The target was the CheW protein from Thioalkalivibrio.

Target sequence: MKIERSTPYALLASLDREGRRVNRELRRDIGTGWRGVLLRVADFRFLVDMDSIAEVADPLSLTRVPLADPAVLGVGNLRGLVLPVFDMGKLLLDVPLPHDAAGQRVVVAPQGHGMAGLLVSQVEGMRRCIPSQRRLQVSVPDRVRPFITGGFDLGHRLHPVLDLDLLLNDTNRFAGMELAGASNTEQTATAV

Starting minibinder sequence: SRVAVLFLGGNKKLAKRVEKFEKEYQKKYGKNISKLKDALKEYFPDEPPEIIIKMKLYIIIQFQ

The predicted pose of the binder on its target:
């Protein structure tokens, strides 16, 4: 797994002197591509833009929200932040994830003016994705298609890209059968 | 937002009204939550206390 880190300014200056030659080789070797985090939700895997994730946390103790949608697991406290946590299996697949299964993580991402936590089955690390691997069409269940912006072919598998902002903030795109009167579903499925 | 809809049990119309209230409240009081419960009761006089509490929770999450 590789996570991009900010380096001290002195390190950047050192790399710049040596790095004009090395920088060309690094661009050639690793490309200037997109960085995704591979998330497993039940039996499906999705790539998510690393920049759309604030952090990855261990599961929290949650307080239930009465009469909320079943996808709302509850609210927890992440270092003083009141964090609503959602079941990604329920949201994307209409299949709740198991309670307290080993390896589960909470993906924390911006939502509105705050943050939301997304319970996933596993976080499987970062993947560097380059333009030659990009695919505009991917086969996904109808329920998730409104939130998919294409995919990347990483050799052994084609992984769909899941846009968390579309999932959390765009009310014109819905998981499953909740979509009413919106025209975006067909266009979203073909536009990427 | 889909989060507001989910908090309110799938009620899209109520979620829209809550989001409108949130904008109006923030314009008048900023992020000061001391007036939030009474303002919610005034804006949604027919909603039961359980629903008002969920609206308050959602807005607190947005304001922090």
């Amino acid at each position: 797994m590789k996570i991009e880190r900010s380096t001290p300014y002195a390190l950047l200056a050192s790399l710049d002197r040596e790095g004009r030659r090395v920088n060309r080789e690094l661009r050639r070797d690793i490309g200037t591509g997109w960085r995704g985090v591979l998330l497993r939700v039940a039996d499906f895997r999705f790539l998510v833009d690393m920049d759309s994730i604030a952090e990855v946390a261990d599961p929290l103790s949650l307080t239930r929200v009465p009469l909320a949608d079943p996808a709302v697991l509850g609210v927890g406290n992440l270092r003083g932040l009141v964090l609503p946590v959602f079941d990604m299996g329920k949201l994307l697949l209409d299949v709740p994830l198991p309670h307290d299964a080993a390896g589960q993580r909470v993906v924390v991402a911006p939502q509105g003016h705050g943050m939301a936590g997304l319970l996933v089955s596993q976080v499987e690390g970062m993947r560097r994705c380059i333009p030659s691997q990009r695919r505009l069409q991917v086969s996904v269940p109808d329920r998730v298609r409104p939130f998919i912006t294409g995919g990347f072919d990483l050799g052994h598998r084609l992984h769909p890209v899941l846009d968390l902002d579309l999932l959390l903030n765009d009310t014109n795109r819905f998981a499953g059968m909740e979509l009413a009167g919106a025209s975006n579903t067909e266009q979203t499925a073909t536009a990427v | 937002s889909r989060v507001a809809v989910l908090f309110l049990g799938g009620n899209k119309k109520l979620a829209k009204r809550v989001e409108k209230f949130e904008k109006e409240y923030q314009k008048k009081y900023g992020k000061n939550i001391s007036k939030l419960k009474d303002a919610l009761k005034e804006y949604f006089p027919d909603e039961p206390p359980e629903i008002i509490i969920k609206m308050k929770l959602y807005i607190i999450i947005q304001f922090q």

All structures and effects on binding here came from computation, so they are presumably reasonable guesses but not measurements.

Round 1 tried E50W, and with it included, the binder was predicted to fall far short of the starting design. The binder's E50, in helix 4, had packed against L67 in a target loop. Tryptophan might seem a natural partner for leucine, but the variant could not be placed on the target with confidence, perhaps because the rigid ring was too bulky there. The starting design remained the incumbent.

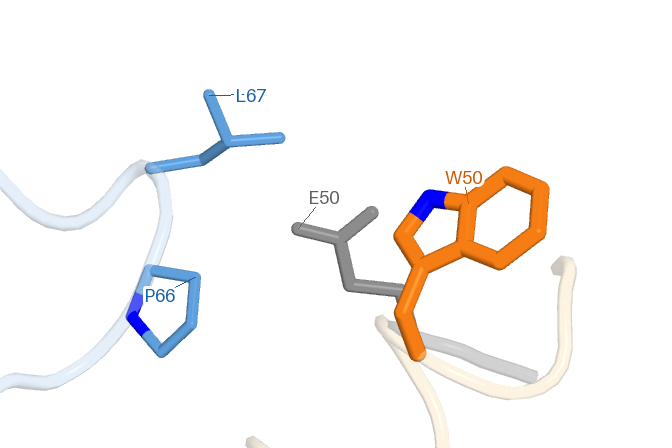
E50W laid onto the earlier pose near target P66 and L67, with the old side chain gray, the new one orange and target residues blue. Throughout, dashed lines are the polar contacts of just the one model drawn; the text follows the consensus of the predictions, so the two can differ.

In round 2, Y58A made predicted binding much weaker. Y58, also in the binder's helix 4, had only grazed target Q111, yet no reliable pose emerged without it. So light a contact did not explain the loss, and the ring may have been supporting the binder's own fold.

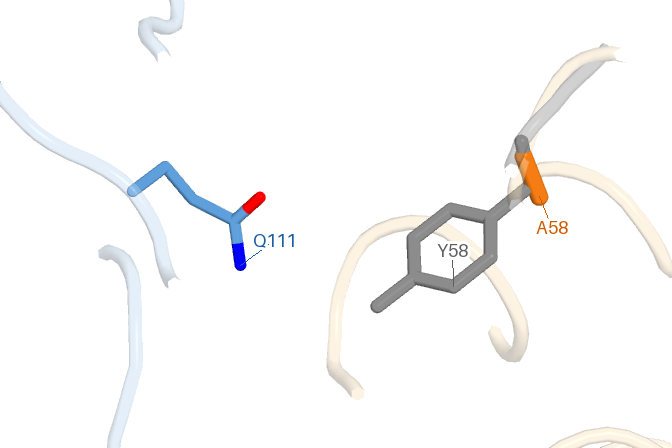
Y58A beside target Q111.

Round 3 combined L6V+K12R+Q62S, and the model's verdict, in short, was much worse. In the binder, L6 had packed on target D69 and F86 and shared a backbone hydrogen bond with D69. K12 had rested on target F174, and Q62 had hydrogen-bonded to target Q111 and the backbone of H113. Valine and serine both shortened the reach of interface side chains, but the pose became uncertain and no single substitution could be blamed.

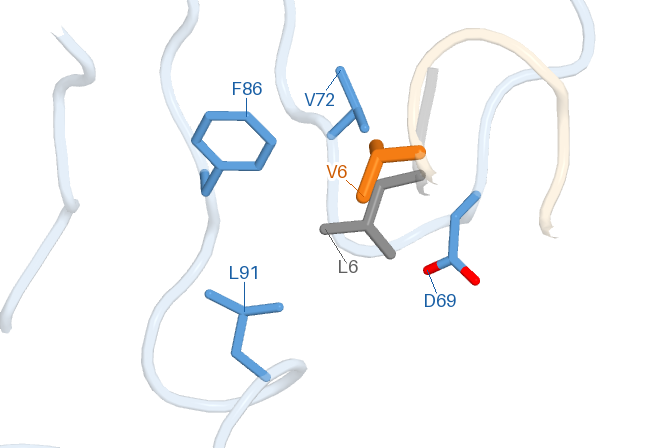
L6V laid onto the earlier pose among target D69, V72, F86 and L91.

Round 4 tested F7L, which on this prediction would make binding stronger. F7, in the binder's helix 1, had packed against target V65, P84 and F86, whereas leucine kept only V65. The gain therefore did not come from extra contacts at this position. A smaller, more flexible hydrophobic side chain may have let the helix settle more comfortably. The F7L design became the incumbent.

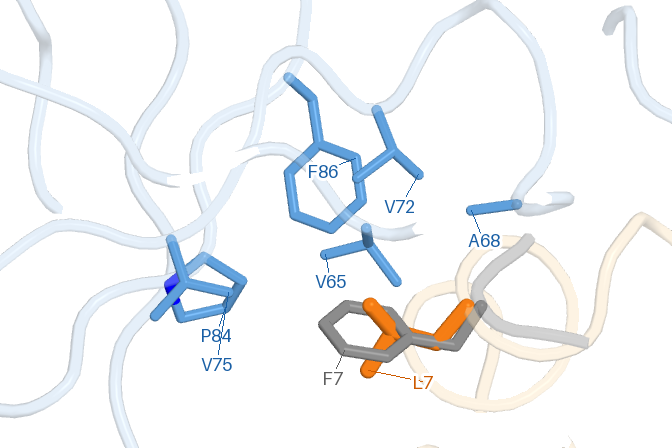
F7L among target V65, A68, V72, V75, P84 and F86.

With L6E, in round 5, the binder was expected to underperform the incumbent badly. Besides its backbone bond to target D69, L6 had packed on D69, F86 and L91. The variant had no dependable pose. Glutamate would have put a negative charge beside an aspartate and against hydrophobic side chains, both plausible reasons for the loss.

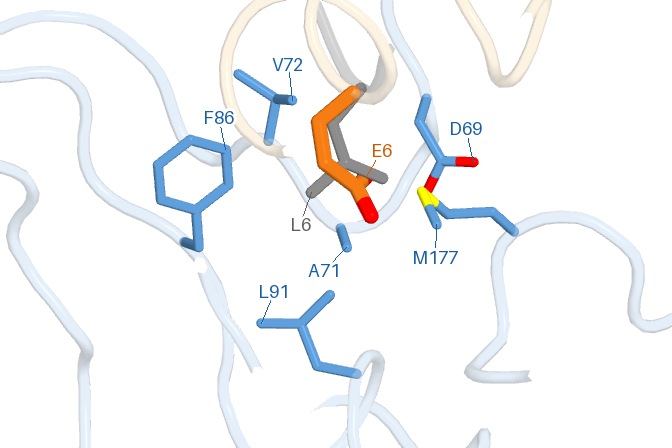
L6E laid onto the earlier pose near target D69, V72, F86 and L91.

In round 6, S34D weakened modelled binding sharply. S34 sat in the binder's helix 3 and made no consistent contact with the target, yet the aspartate variant could not be docked convincingly. The contacts offered no explanation.

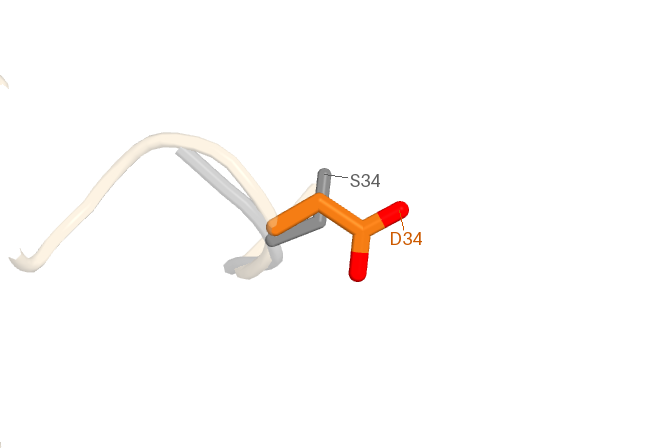
S34D laid onto the earlier pose, with no target residue close enough to be drawn.

Round 7 made V18A+E19I+S34D, and in a word, the prediction was worse. These binder positions, in helices 2 and 3, had no steady hold on the target before or after. Elsewhere, the binder's R2 lost its packing on target F147, which suggested an indirect effect on helix 1. The drop was smaller than with S34D alone, so that aspartate did not always unsettle the pose. F7L remained the only substitution carried forward.

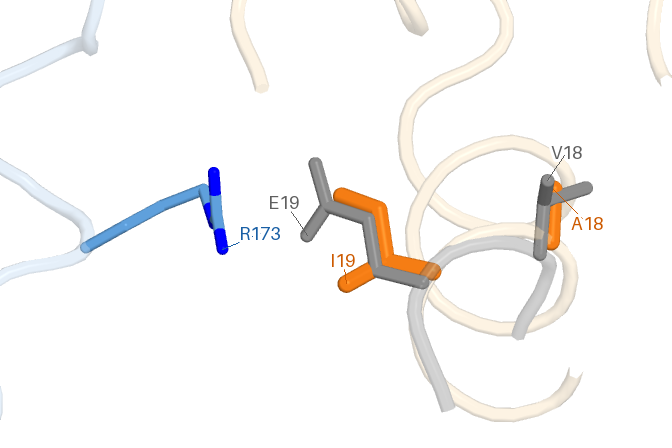
V18A and E19I, with target R173.

Round 8 introduced K12F, which by the calculation would make binding far weaker. In the incumbent, K12 of the binder's helix 2 had formed a salt bridge with target E178. Phenylalanine could not pair with that charge and found no lasting contact in exchange, which probably contributed to the loss.

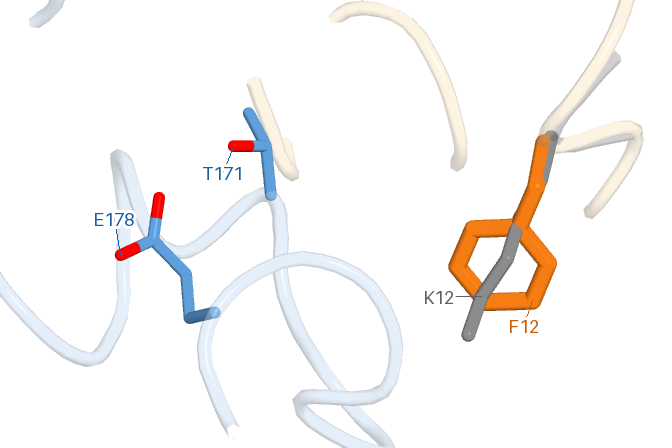
K12F near target T171 and E178.

As long as it carried S1T, the substitution of round 9, the binder was predicted to trail the incumbent by a wide margin. S1, at the binder's N-terminus, had hydrogen-bonded to target Q111. Threonine retained a hydroxyl, but the model no longer settled on a pose. The added methyl group may have crowded the site or turned the hydroxyl away.

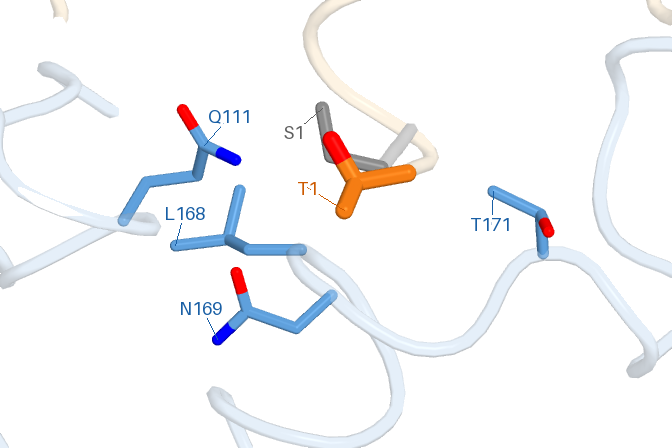
S1T laid onto the earlier pose near target Q111, L168, N169 and T171.

In round 10, L57M made computed binding weaker. L57, in the binder's helix 4, had packed on V75 in a target strand, and methionine kept that contact while also reaching target V65. Touching more of the target was not enough. The branched, less flexible leucine may simply have fitted this hydrophobic surface better.

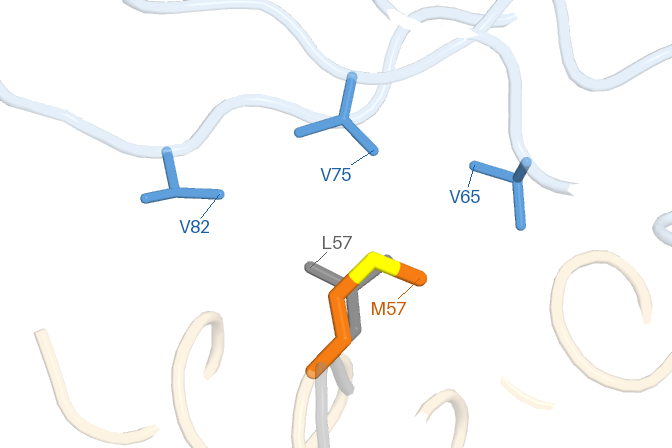
L57M beside target V65, V75 and V82.

For S1N+R2F+K54F, in round 11, the forecast came down to much worse, with no trustworthy pose. The binder's R2 had packed on target F147, L167 and L168, hydrogen-bonded to the backbone of L167 and D170, and shared a backbone bond with L168. K54 had packed on target V65 and bonded to the backbone of P66 and L67. Phenylalanine could supply neither residue's side-chain hydrogen bonds, and the bond from S1 to target Q111 was also at risk. The separate costs could not be told apart.

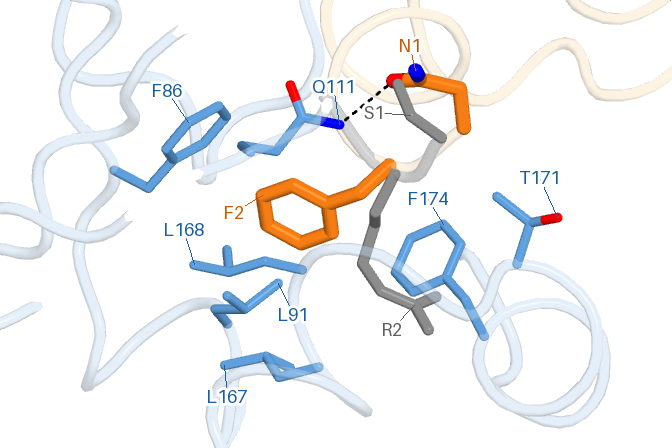
R2F and S1N near target F86, Q111, L167 and L168.

Round 12 brought R2N+L7N+K54R, which on this prediction would weaken binding greatly. Again the binder's position was uncertain. Asparagine was probably too short to reproduce R2's contacts around target L167 and L168, and in place of L7 it offered a polar amide to hydrophobic target V65. Arginine kept K54's charge but brought a larger head group to the target's P66 and L67. Any of these could have mattered.

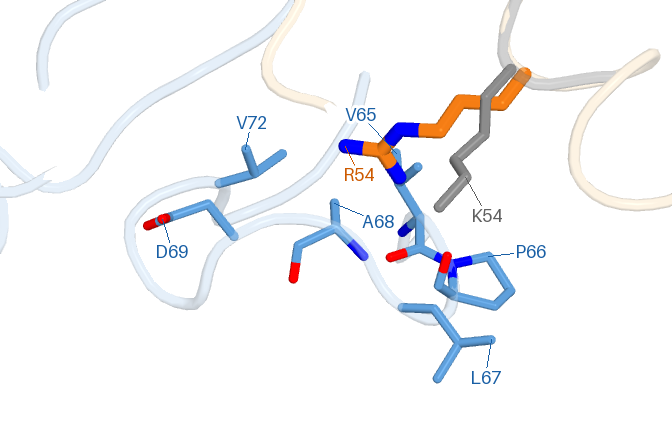
K54R laid onto the earlier pose near target V65, P66, L67 and A68.

Round 13 tried L7E+K12R+I61V, and the binder was expected to lag far behind the incumbent. No clear pose was found. The binder's L7 had packed on target V65, K12 had paired with target E178, and I61 had packed on target P84. Arginine could in principle preserve the salt bridge, so a charge against V65 or a shorter side chain against P84 seemed likelier causes, though neither was isolated.

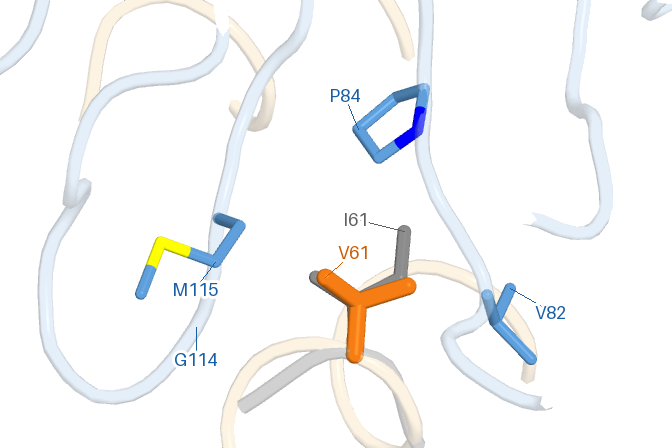
I61V laid onto the earlier pose near target V82, P84, G114 and M115.

In round 14, Q62N reduced predicted binding steeply and left the pose unresolved. Asparagine has the same amide as glutamine on a chain one carbon shorter. Hydrogen bonding from the binder's helix 4 to both target Q111 and the H113 backbone presumably needed the full length, a reading consistent with the serine tried in round 3.

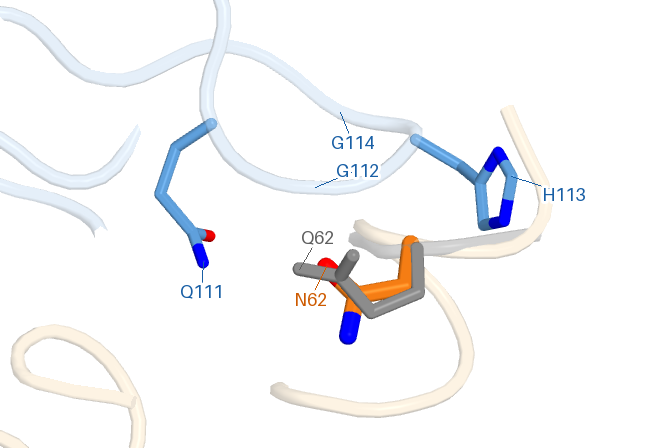
Q62N laid onto the earlier pose beside target Q111, G112, H113 and G114.

Round 15 combined E22M+I53E+K54A, and the computed result, put briefly, was much better. Binder positions 22 and 53 made no steady target contact before or after. Alanine at 54 gave up the lysine's hydrogen bonds to the backbone of target P66 and L67 and only brushed V65. Meanwhile, the binder's E50 gained packing on P66 and L67, and I51 on L67.

Removing the long lysine may have let helix 4 lie closer to this target loop, which would also fit the poor showing of the variants with bulky phenylalanine or arginine there. Still, K54A was never tested alone, and the other substitutions could have helped through the fold. All three joined F7L in the new incumbent.

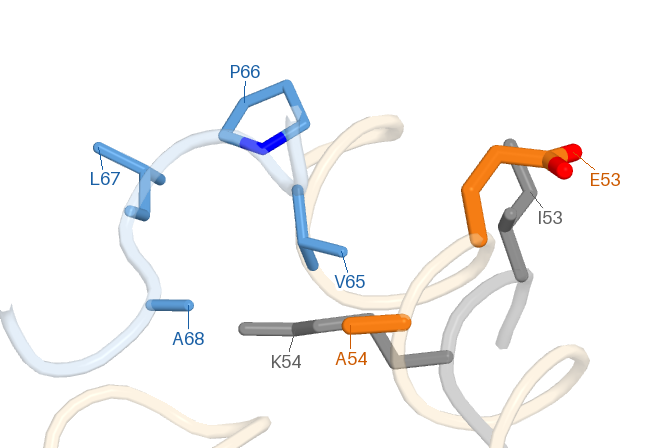
K54A and I53E near target V65, P66, L67 and A68.

Round 16 tested V3F+L57F+Q62N, which according to the model would make binding far weaker. The binder's V3 had packed on target F86 and Q111, L57 on target V65 and V75, and Q62 had bonded to target Q111 and H113. The variant lacked a credible pose. The new rings may have been too large, but Q62N had already been very damaging alone and could have accounted for the result.

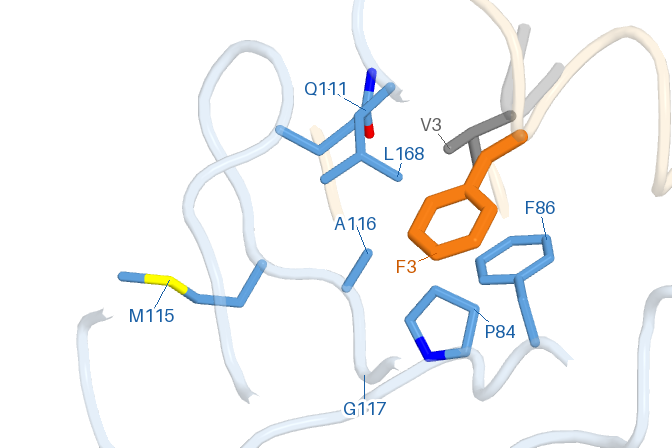
V3F laid onto the earlier pose near target P84, F86, Q111 and L168.

With V3L, in round 17, the binder was predicted to fall well below the incumbent, a large loss. Leucine kept valine's contacts with target F86 and Q111 and added P84. However, the binder's S1 lost its hydrogen bond to Q111, R2 lost its packing on target F147, and L6 lost target L91. The larger side chain seemed to nudge helix 1 out of place, as phenylalanine might also have done.

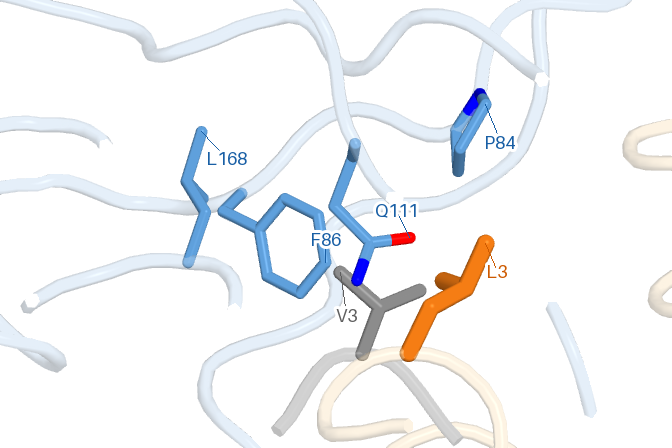
V3L among target P84, F86, Q111 and L168.

The best design overall was the incumbent from round 15, carrying F7L+E22M+I53E+K54A. It had a confidently modelled interface and was predicted to bind far better than the start.

Final sequence: SRVAVLLLGGNKKLAKRVEKFMKEYQKKYGKNISKLKDALKEYFPDEPPEIIEAMKLYIIIQFQ

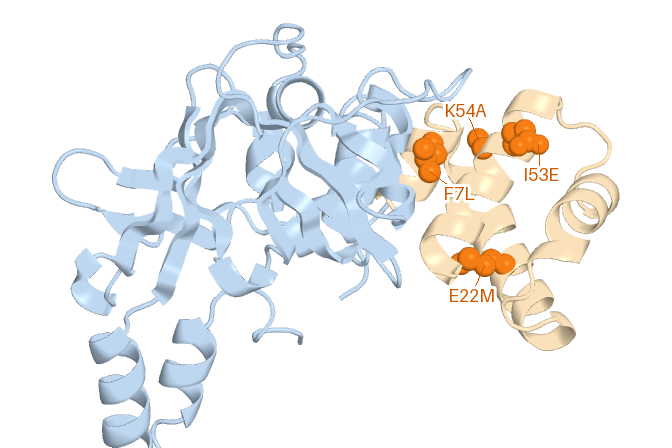
The whole final complex, with the target pale blue, the binder pale orange and side chains that differ from the start as orange spheres.

For this target, the predictions favored a binder that gripped with its N-terminal residues and helix 4. At the N-terminus they favored a small serine at 1 bonding to target Q111, and a long arginine at 2 packing on target F147, L167 and L168 while bonding to the backbone of L166 and L167, although R2 was only replaced in combinations. Compact valine suited position 3 against target F86 and Q111. Leucine suited position 6 against target D69, F86 and L91, and position 7 against target V65 and V72.

Along helix 4, the favored arrangement had E50 and I51 against the target's P66–L67 loop, probably helped by a small residue at 54. Leucine at 57 covered target V65 and V75, isoleucine at 61 covered V82 and P84, and a full-length glutamine at 62 reached Q111 and H113. Just beyond, the binder's Q64, never varied, packed on target L81 and V82 and bonded to the V82 backbone.

The predictions argued against extra bulk at binder positions 1, 3 and 50, methionine at 57, a shorter side chain at 62, and charged or polar residues at 6 and probably 7. They also favored keeping Y58, S34 and K12, although none was a steady contact in the final interface. A snug fit appeared to matter more than how much of the target any one side chain touched.